# Mutating a nanobody against aspartate ammonia-lyase

Target, bacterial aspartate ammonia-lyase: MSGQDRKYMTQWSAQFFAAAELARRGYLVSLTLGNAPSADLIVQSPKGTRFTVDVKGQATKNFWLIQKREANPAAHFFILVYLPKSYDPPWYFIVPSDELMKKREEYARKIISRGRPYRDDLGGINWSTAHEYRDKWDCLPP

Starting nanobody (both chains are numbered sequentially): EVQLVESGGGLVQAGGSLRLSCVASGITIGDNYMAWYRQPPGNERDWVATIYTSGTSYADSVKGRFTVSRDNAKNTLYLQMNSLEPEDTATYYCWDRRNRIWGQGTLVTVSS

In silico complex, binder last:
Amino acid sequence: MSGQDRKYMTQWSAQFFAAAELARRGYLVSLTLGNAPSADLIVQSPKGTRFTVDVKGQATKNFWLIQKREANPAAHFFILVYLPKSYDPPWYFIVPSDELMKKREEYARKIISRGRPYRDDLGGINWSTAHEYRDKWDCLPP
Amino acid sequence: EVQLVESGGGLVQAGGSLRLSCVASGITIGDNYMAWYRQPPGNERDWVATIYTSGTSYADSVKGRFTVSRDNAKNTLYLQMNSLEPEDTATYYCWDRRNRIWGQGTLVTVSS
């Protein structure tokens, strides 16, 4: 299996795990399957608030590749899903979109300040940066 | 009861400036994440800026022109808007992340 195939399966697995975890927490979830602009999941909270989620999955404790996008902290969130190779339960990091874009920008500034070329198509956040958001499900609309 | 009340909107010519205020009651804004949103006529509500306990962030469309700040003694959030463009015409809302409460909004109209 190529590295490209593993990344593809990891991303699919991450979307299914995130959707399932949201569902068991009482959220109504629709997967877009790549057919909707700007979101992997369309979600309705238990109290009826609609929001969207982008899901990023990875199987290693490495840098999170995050594409730049318009932020909306009331209505758009990221769920980063770490899938341990041991098949232990996934780790979830729940980040409002403005906070993720801010952290992404901080990383870019750090790289540029060190005199290194910065490629925005390879932008994102370090593994350690995501840890403060572990299991922050209370960030989502109730 | 948490309440947010915006003020300071009005009619302004392109290139002008306005400062919006959002007075909070029932919460202390100094330890809370708060944001400004705007809703252009006939459009969805767009994020403008967030203030954190130790920093700020801005939508690309307003960076360098708008500044979010707060005065903890007055329990008031501000949005300083400079170099206004007609595309900035919208109803502006204050938002409290912790309680997920919106203000009533204040209308800003930028004429060319």

All structures, and all gains and losses in binding, are computational estimates rather than measurements.

Trial 1. Tyr52Lys/Arg97Asn/Arg100Val was predicted to bind far worse than the starting design, which remained the incumbent. The nanobody's Tyr52, in CDR2, had grazed the target's Glu99. In CDR3, Arg97 had brushed the target's Pro73, while Arg100 had no stable partner. The mutant could not be placed reliably on the target, and no single mutation could be blamed.

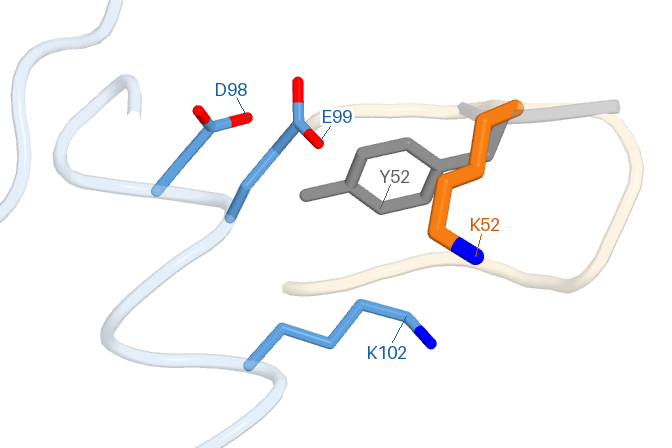
Tyr52Lys overlaid on the incumbent's pose near Asp98, Glu99 and Lys102, with the old side chain gray, the new one orange and the target's residues blue. Here and below, any dashes link polar atoms that lie close in one sampled model; the discussion ignores those that don't recur across predictions.

Trial 2. With Asn32Tyr/Tyr52Trp/Arg100Pro, predicted binding was sharply reduced. Of the replaced residues, only Tyr52 had touched the target; Asn32 in CDR1 and Arg100 had no lasting contact. Bulkier rings or a proline stiffening CDR3 might have been responsible, but no dependable binding pose emerged to show which.

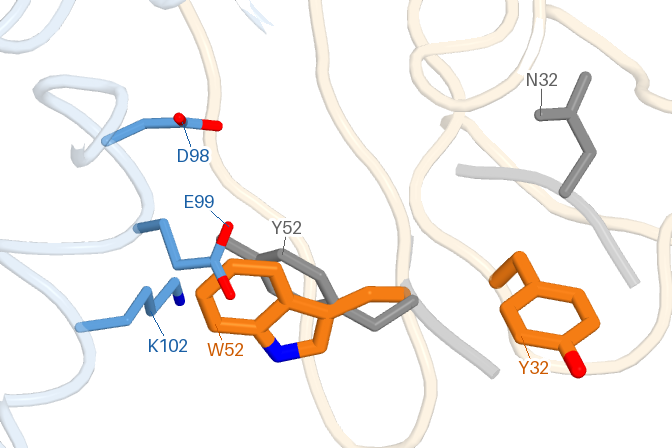
Tyr52Trp and Asn32Tyr with the target's Asp98, Glu99 and Lys102.

Trial 3. Tyr33Trp was predicted to diminish binding greatly. Tyr33, in CDR1, had just reached the target's Glu99, and with tryptophan the model found no convincing complex. A larger ring may have been hard to accommodate beside that charged helix residue.

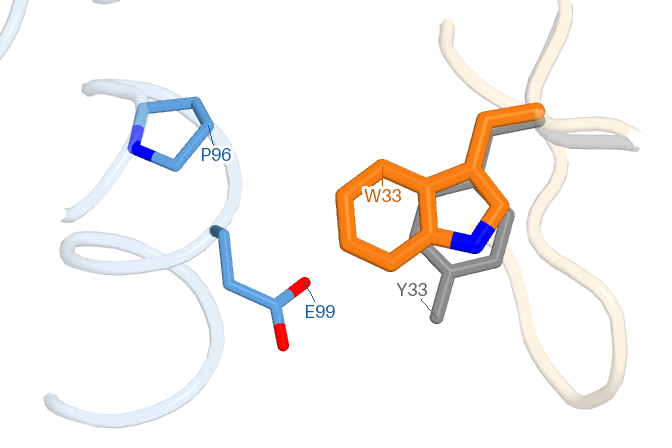
Tyr33Trp with the target's Pro96 and Glu99.

Trial 4. Arg97Asn, this time alone, left predicted binding much reduced. Arginine's light contact with the target's Pro73 gave way to an uncertain pose. So faint a contact hardly explained the loss, though the shorter, neutral asparagine may have been a poorer match for the nearby acidic Asp98 and Glu99 of the target.

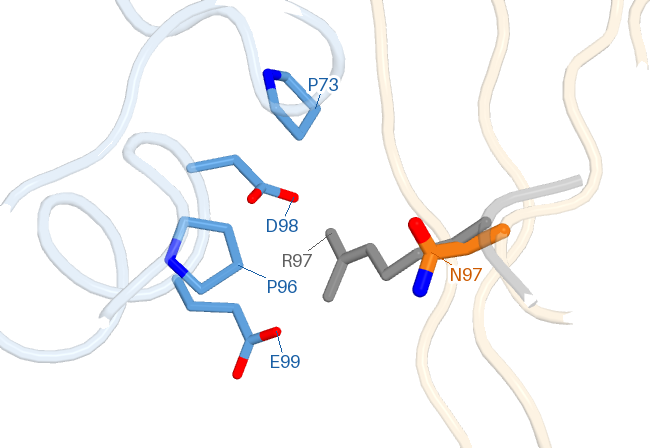
Arg97Asn overlaid on the incumbent's pose near Pro73, Pro96, Asp98 and Glu99.

Trial 5. Tyr52Arg/Ser57Asp/Arg100Glu was predicted to bind much worse. It replaced the ring that skimmed the target's Glu99 and put acids at two positions with no consistent contact, one in CDR2 and one in CDR3. The resulting placement was too doubtful to separate the effects of the three charge changes.

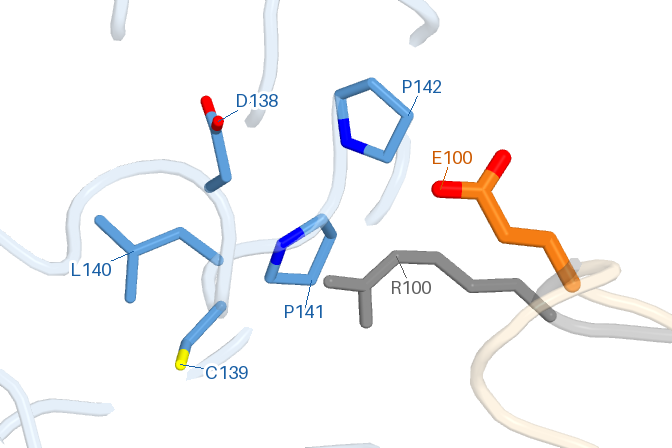
Arg100Glu overlaid on the incumbent's pose beside the target's Asp138 to Pro142.

Trial 6. Predicted binding also fell steeply with Ser57Asp alone. The serine had held no steady contact, yet the mutant lacked a credible pose. Lost contacts could not account for this; possibly the new negative charge was unwelcome near the target's Asp98 and Glu105.

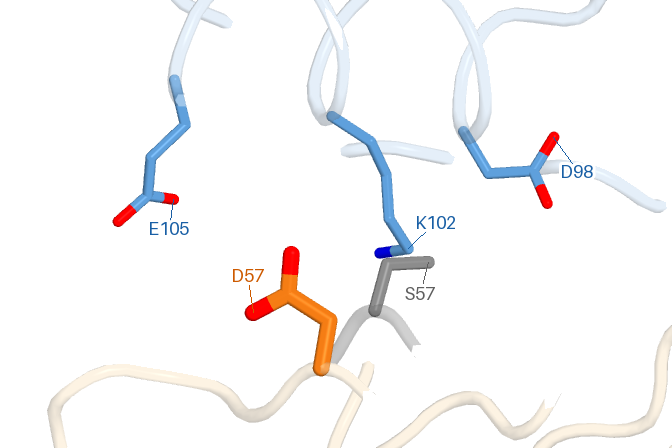
Ser57Asp with the target's Asp98, Lys102 and Glu105.

Trial 7. Thr50Gln/Thr56Ala/Arg97Gly was predicted to diminish binding severely. Neither CDR2 threonine had engaged the target consistently, while glycine removed the side chain that brushed the target's Pro73. No reliable complex formed. Losing Arg97 was a plausible cause, given trial 4, but the other mutations may have contributed.

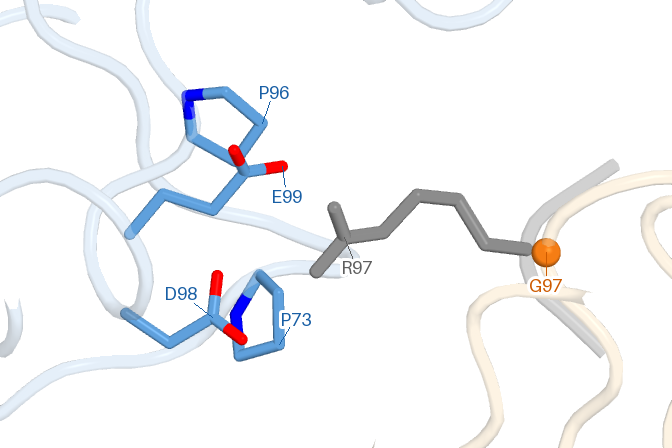
Arg97Gly overlaid on the incumbent's pose near Pro73, Pro96, Asp98 and Glu99.

Trial 8. For Thr50Asp, predicted binding was greatly reduced. There had been no stable contact to lose, and the mutant's position on the target was unresolved. One possible reason was repulsion between the new carboxylate and the target's Asp98.

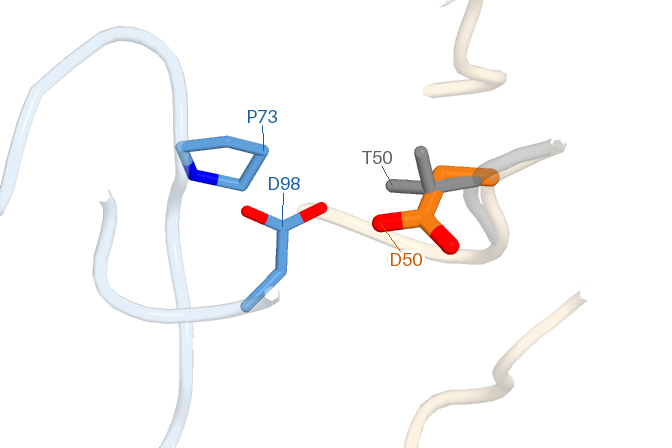
Thr50Asp overlaid on the incumbent's pose near Pro73 and Asp98.

Trial 9. Arg97His was predicted to bind far worse. The slight touch on the target's Pro73 was again replaced by an unreliable pose. Histidine is shorter than arginine and mostly uncharged at neutral pH, so this result, like that for asparagine, suggested a need for reach, positive charge or both.

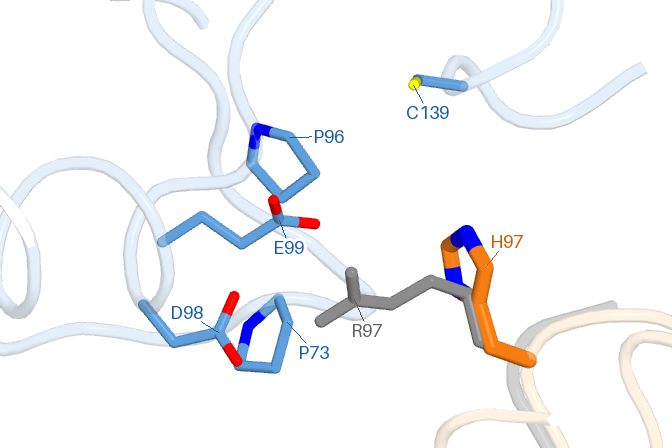
Arg97His overlaid on the incumbent's pose near Pro73, Pro96, Asp98 and Glu99.

Trial 10. Tyr52Glu/Thr56Gly/Ser57Gln brought a large reduction in predicted binding. Among these CDR2 positions, only Tyr52 had reached the target, at Glu99. A glutamate there could have set like charges together, and glycine could have loosened the loop, but the model offered no trustworthy pose to test either idea.

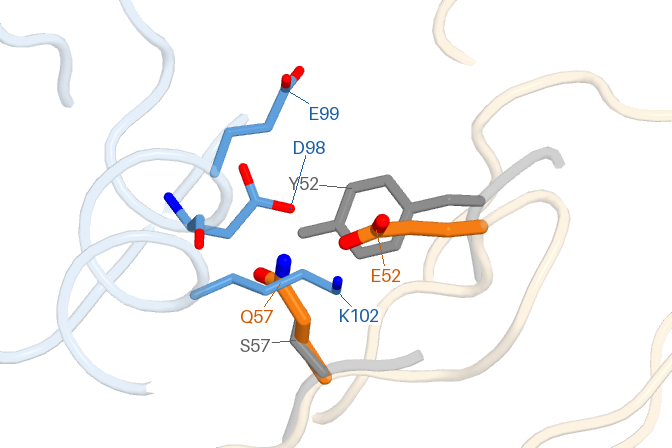
Tyr52Glu and Ser57Gln overlaid on the incumbent's pose near Asp98, Glu99 and Lys102.

Trial 11. Trp95Asn was predicted to diminish binding drastically. Trp95, in CDR3, had rested against the target's loop residue Ala74, the starting design's one firm contact. With asparagine the nanobody had no well-defined position, probably because a small polar side chain could not replace that broad hydrophobic surface.

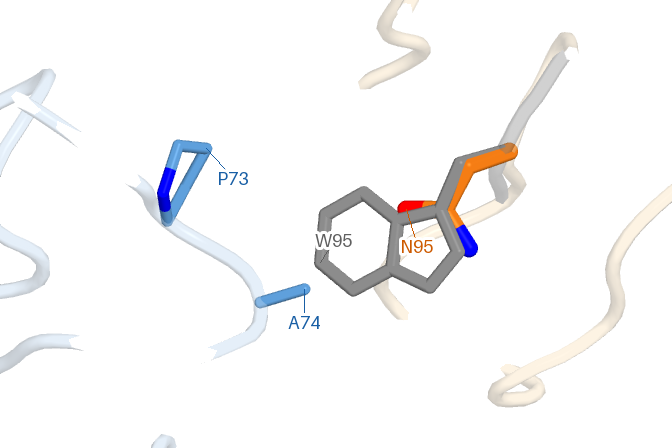
Trp95Asn overlaid on the incumbent's pose near Pro73 and Ala74.

Trial 12. Tyr33Asn/Thr56Ala/Arg100Phe was predicted to bind far better, and became the incumbent. The pose shifted, and Asn33 hydrogen-bonded to the target's Glu99, which tyrosine had only grazed. Positions 56 and 100 had lacked stable partners; now Ala56 lightly touched the target's Lys102, and Phe100 lay against its Leu140, Pro141 and Pro142. That nonpolar loop looked like a natural partner for an aromatic ring, although this trial could not divide the credit among the mutations.

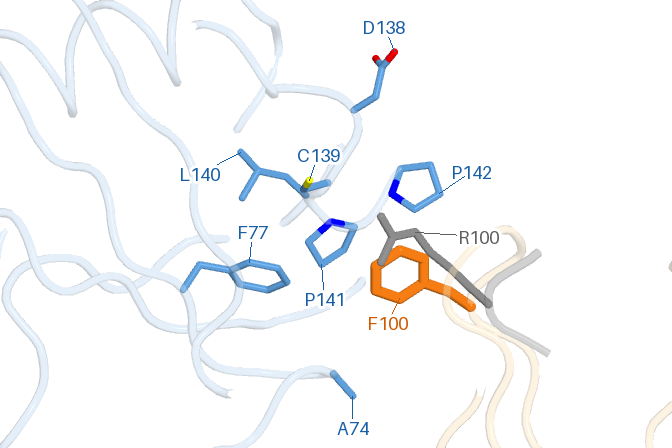
Arg100Phe with the target's Ala74, Phe77 and Asp138 to Pro142.

Trial 13. Against this new incumbent, Asn33Thr/Tyr52Met/Ser57Glu left predicted binding much reduced. It replaced Asn33, which hydrogen-bonded to the target's Glu99, and Tyr52, which by now hydrogen-bonded to Asp98 and nestled against Asp98, Glu99 and Lys102. It also put an acid where Ser57 had skimmed the target's Asp98 and Lys102. The mutant had no dependable pose, and any of the three changes could have been responsible.

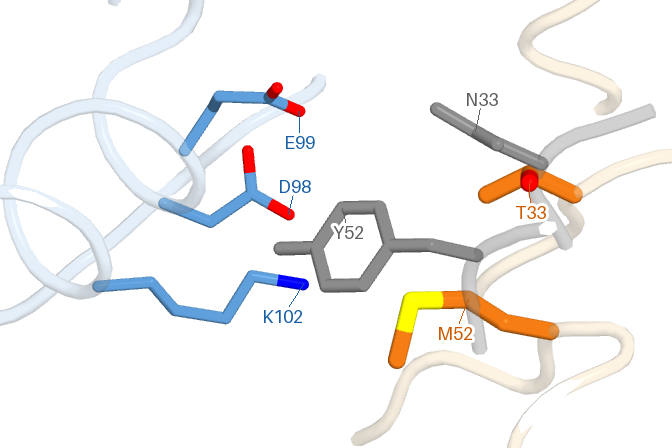
Tyr52Met and Asn33Thr with the target's Asp98, Glu99 and Lys102.

Trial 14. Asn33Tyr, which restored the original residue, was predicted to bind far worse than the incumbent. The hydrogen bond to the target's Glu99 disappeared, and the nanobody adopted a different pose, with Tyr33 against the target's Cys139. Ala56 and Phe100 were therefore not enough to sustain the gain of trial 12. Together with the tryptophan result, this suggested that a large ring fitted poorly at position 33.

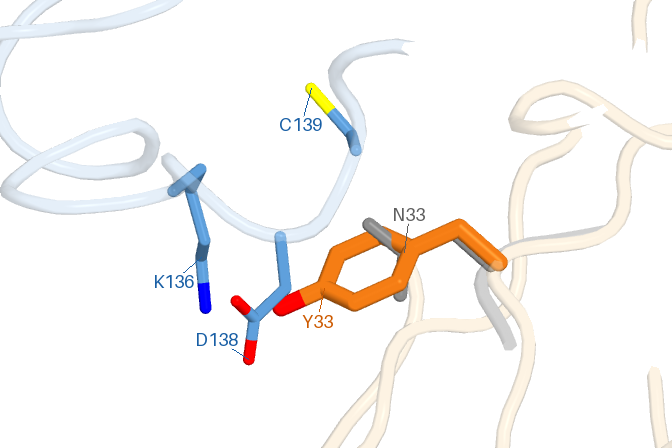
Asn33Tyr with the target's Lys136, Asp138 and Cys139, the incumbent overlaid on the mutant's pose.

Trial 15. With Arg97Gln, predicted binding dropped heavily. In the incumbent, Arg97 lay along the target's strand residue Pro96 and formed a salt bridge with Asp98. Glutamine could not supply that charge pairing, and no convincing complex was found. Every replacement tried at this position had given up both length and a full positive charge, a likely reason for their shared outcome.

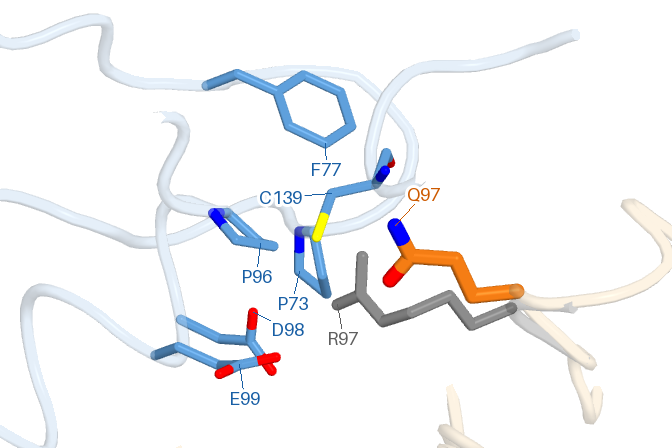
Arg97Gln overlaid on the incumbent's pose near Pro73, Pro96, Asp98 and Glu99.

Trial 16. Ser57Phe was predicted to boost binding and was kept. Where serine had merely brushed the target's Asp98 and Lys102, phenylalanine packed against Met101, Lys102 and Glu105 on the helix. The ring probably benefited from covering the methionine and the nonpolar stems of the two charged residues. Elsewhere, Asn33 lost its hydrogen bond to the target's Glu99, and the framework's Tyr37 lost its packing against Asn72. Asparagine's advantage at position 33 may therefore have owed more to its size than to that bond.

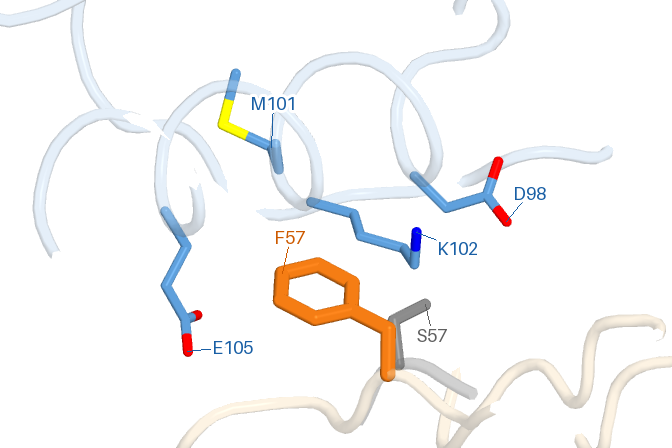
Ser57Phe with the target's Asp98, Met101, Lys102 and Glu105.

The best design overall carried Tyr33Asn/Thr56Ala/Ser57Phe/Arg100Phe. It was predicted to bind far better than the starting nanobody, with a confidently modelled interface.

Final nanobody: EVQLVESGGGLVQAGGSLRLSCVASGITIGDNNMAWYRQPPGNERDWVATIYTSGAFYADSVKGRFTVSRDNAKNTLYLQMNSLEPEDTATYYCWDRRNFIWGQGTLVTVSS

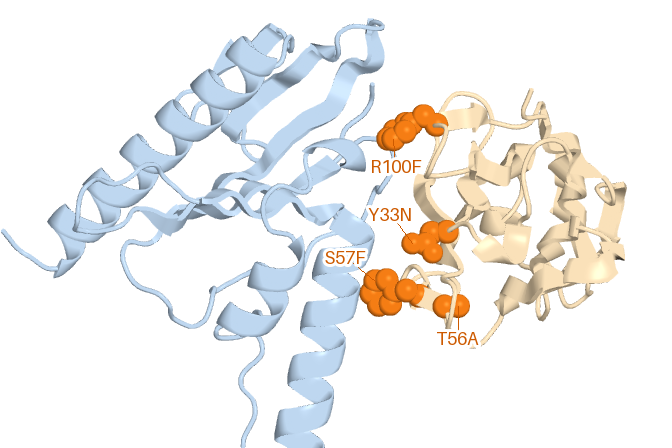
The final complex, with the target pale blue, the nanobody pale orange and the side chains that differ from the start as orange spheres.

For this target, the predictions favored hydrogen-bond donors and a positive charge around its acidic Asp98 and Glu99. The nanobody's Arg97 formed salt bridges with both, while Thr50 and Tyr52 hydrogen-bonded to Asp98. Aromatic side chains covered the surrounding surfaces: Phe57 on the target's Met101, Lys102 and Glu105, Phe100 on Leu140 to Pro142, and Trp95 on Pro73 and Ala74.

The framework also took part, although none of its residues was varied. Tyr37, Trp47 and Trp102 lined the target's loop from Ala71 to Ala74, with Tyr37 hydrogen-bonding to Asn72 and the backbone of Ala74. The nanobody's Asp60 and Lys63 formed salt bridges with the target's Lys68 and Glu105, respectively.

On the nanobody, the predictions most directly supported asparagine at 33, phenylalanine at 57, tryptophan at 95 and arginine at 97. The cases for Tyr52, Ala56 and Phe100 were less certain, since those positions changed only in combinations. The predictions argued against large rings at 33, acids at 50 or 57, a small polar residue at 95, and shorter, uncharged side chains at 97.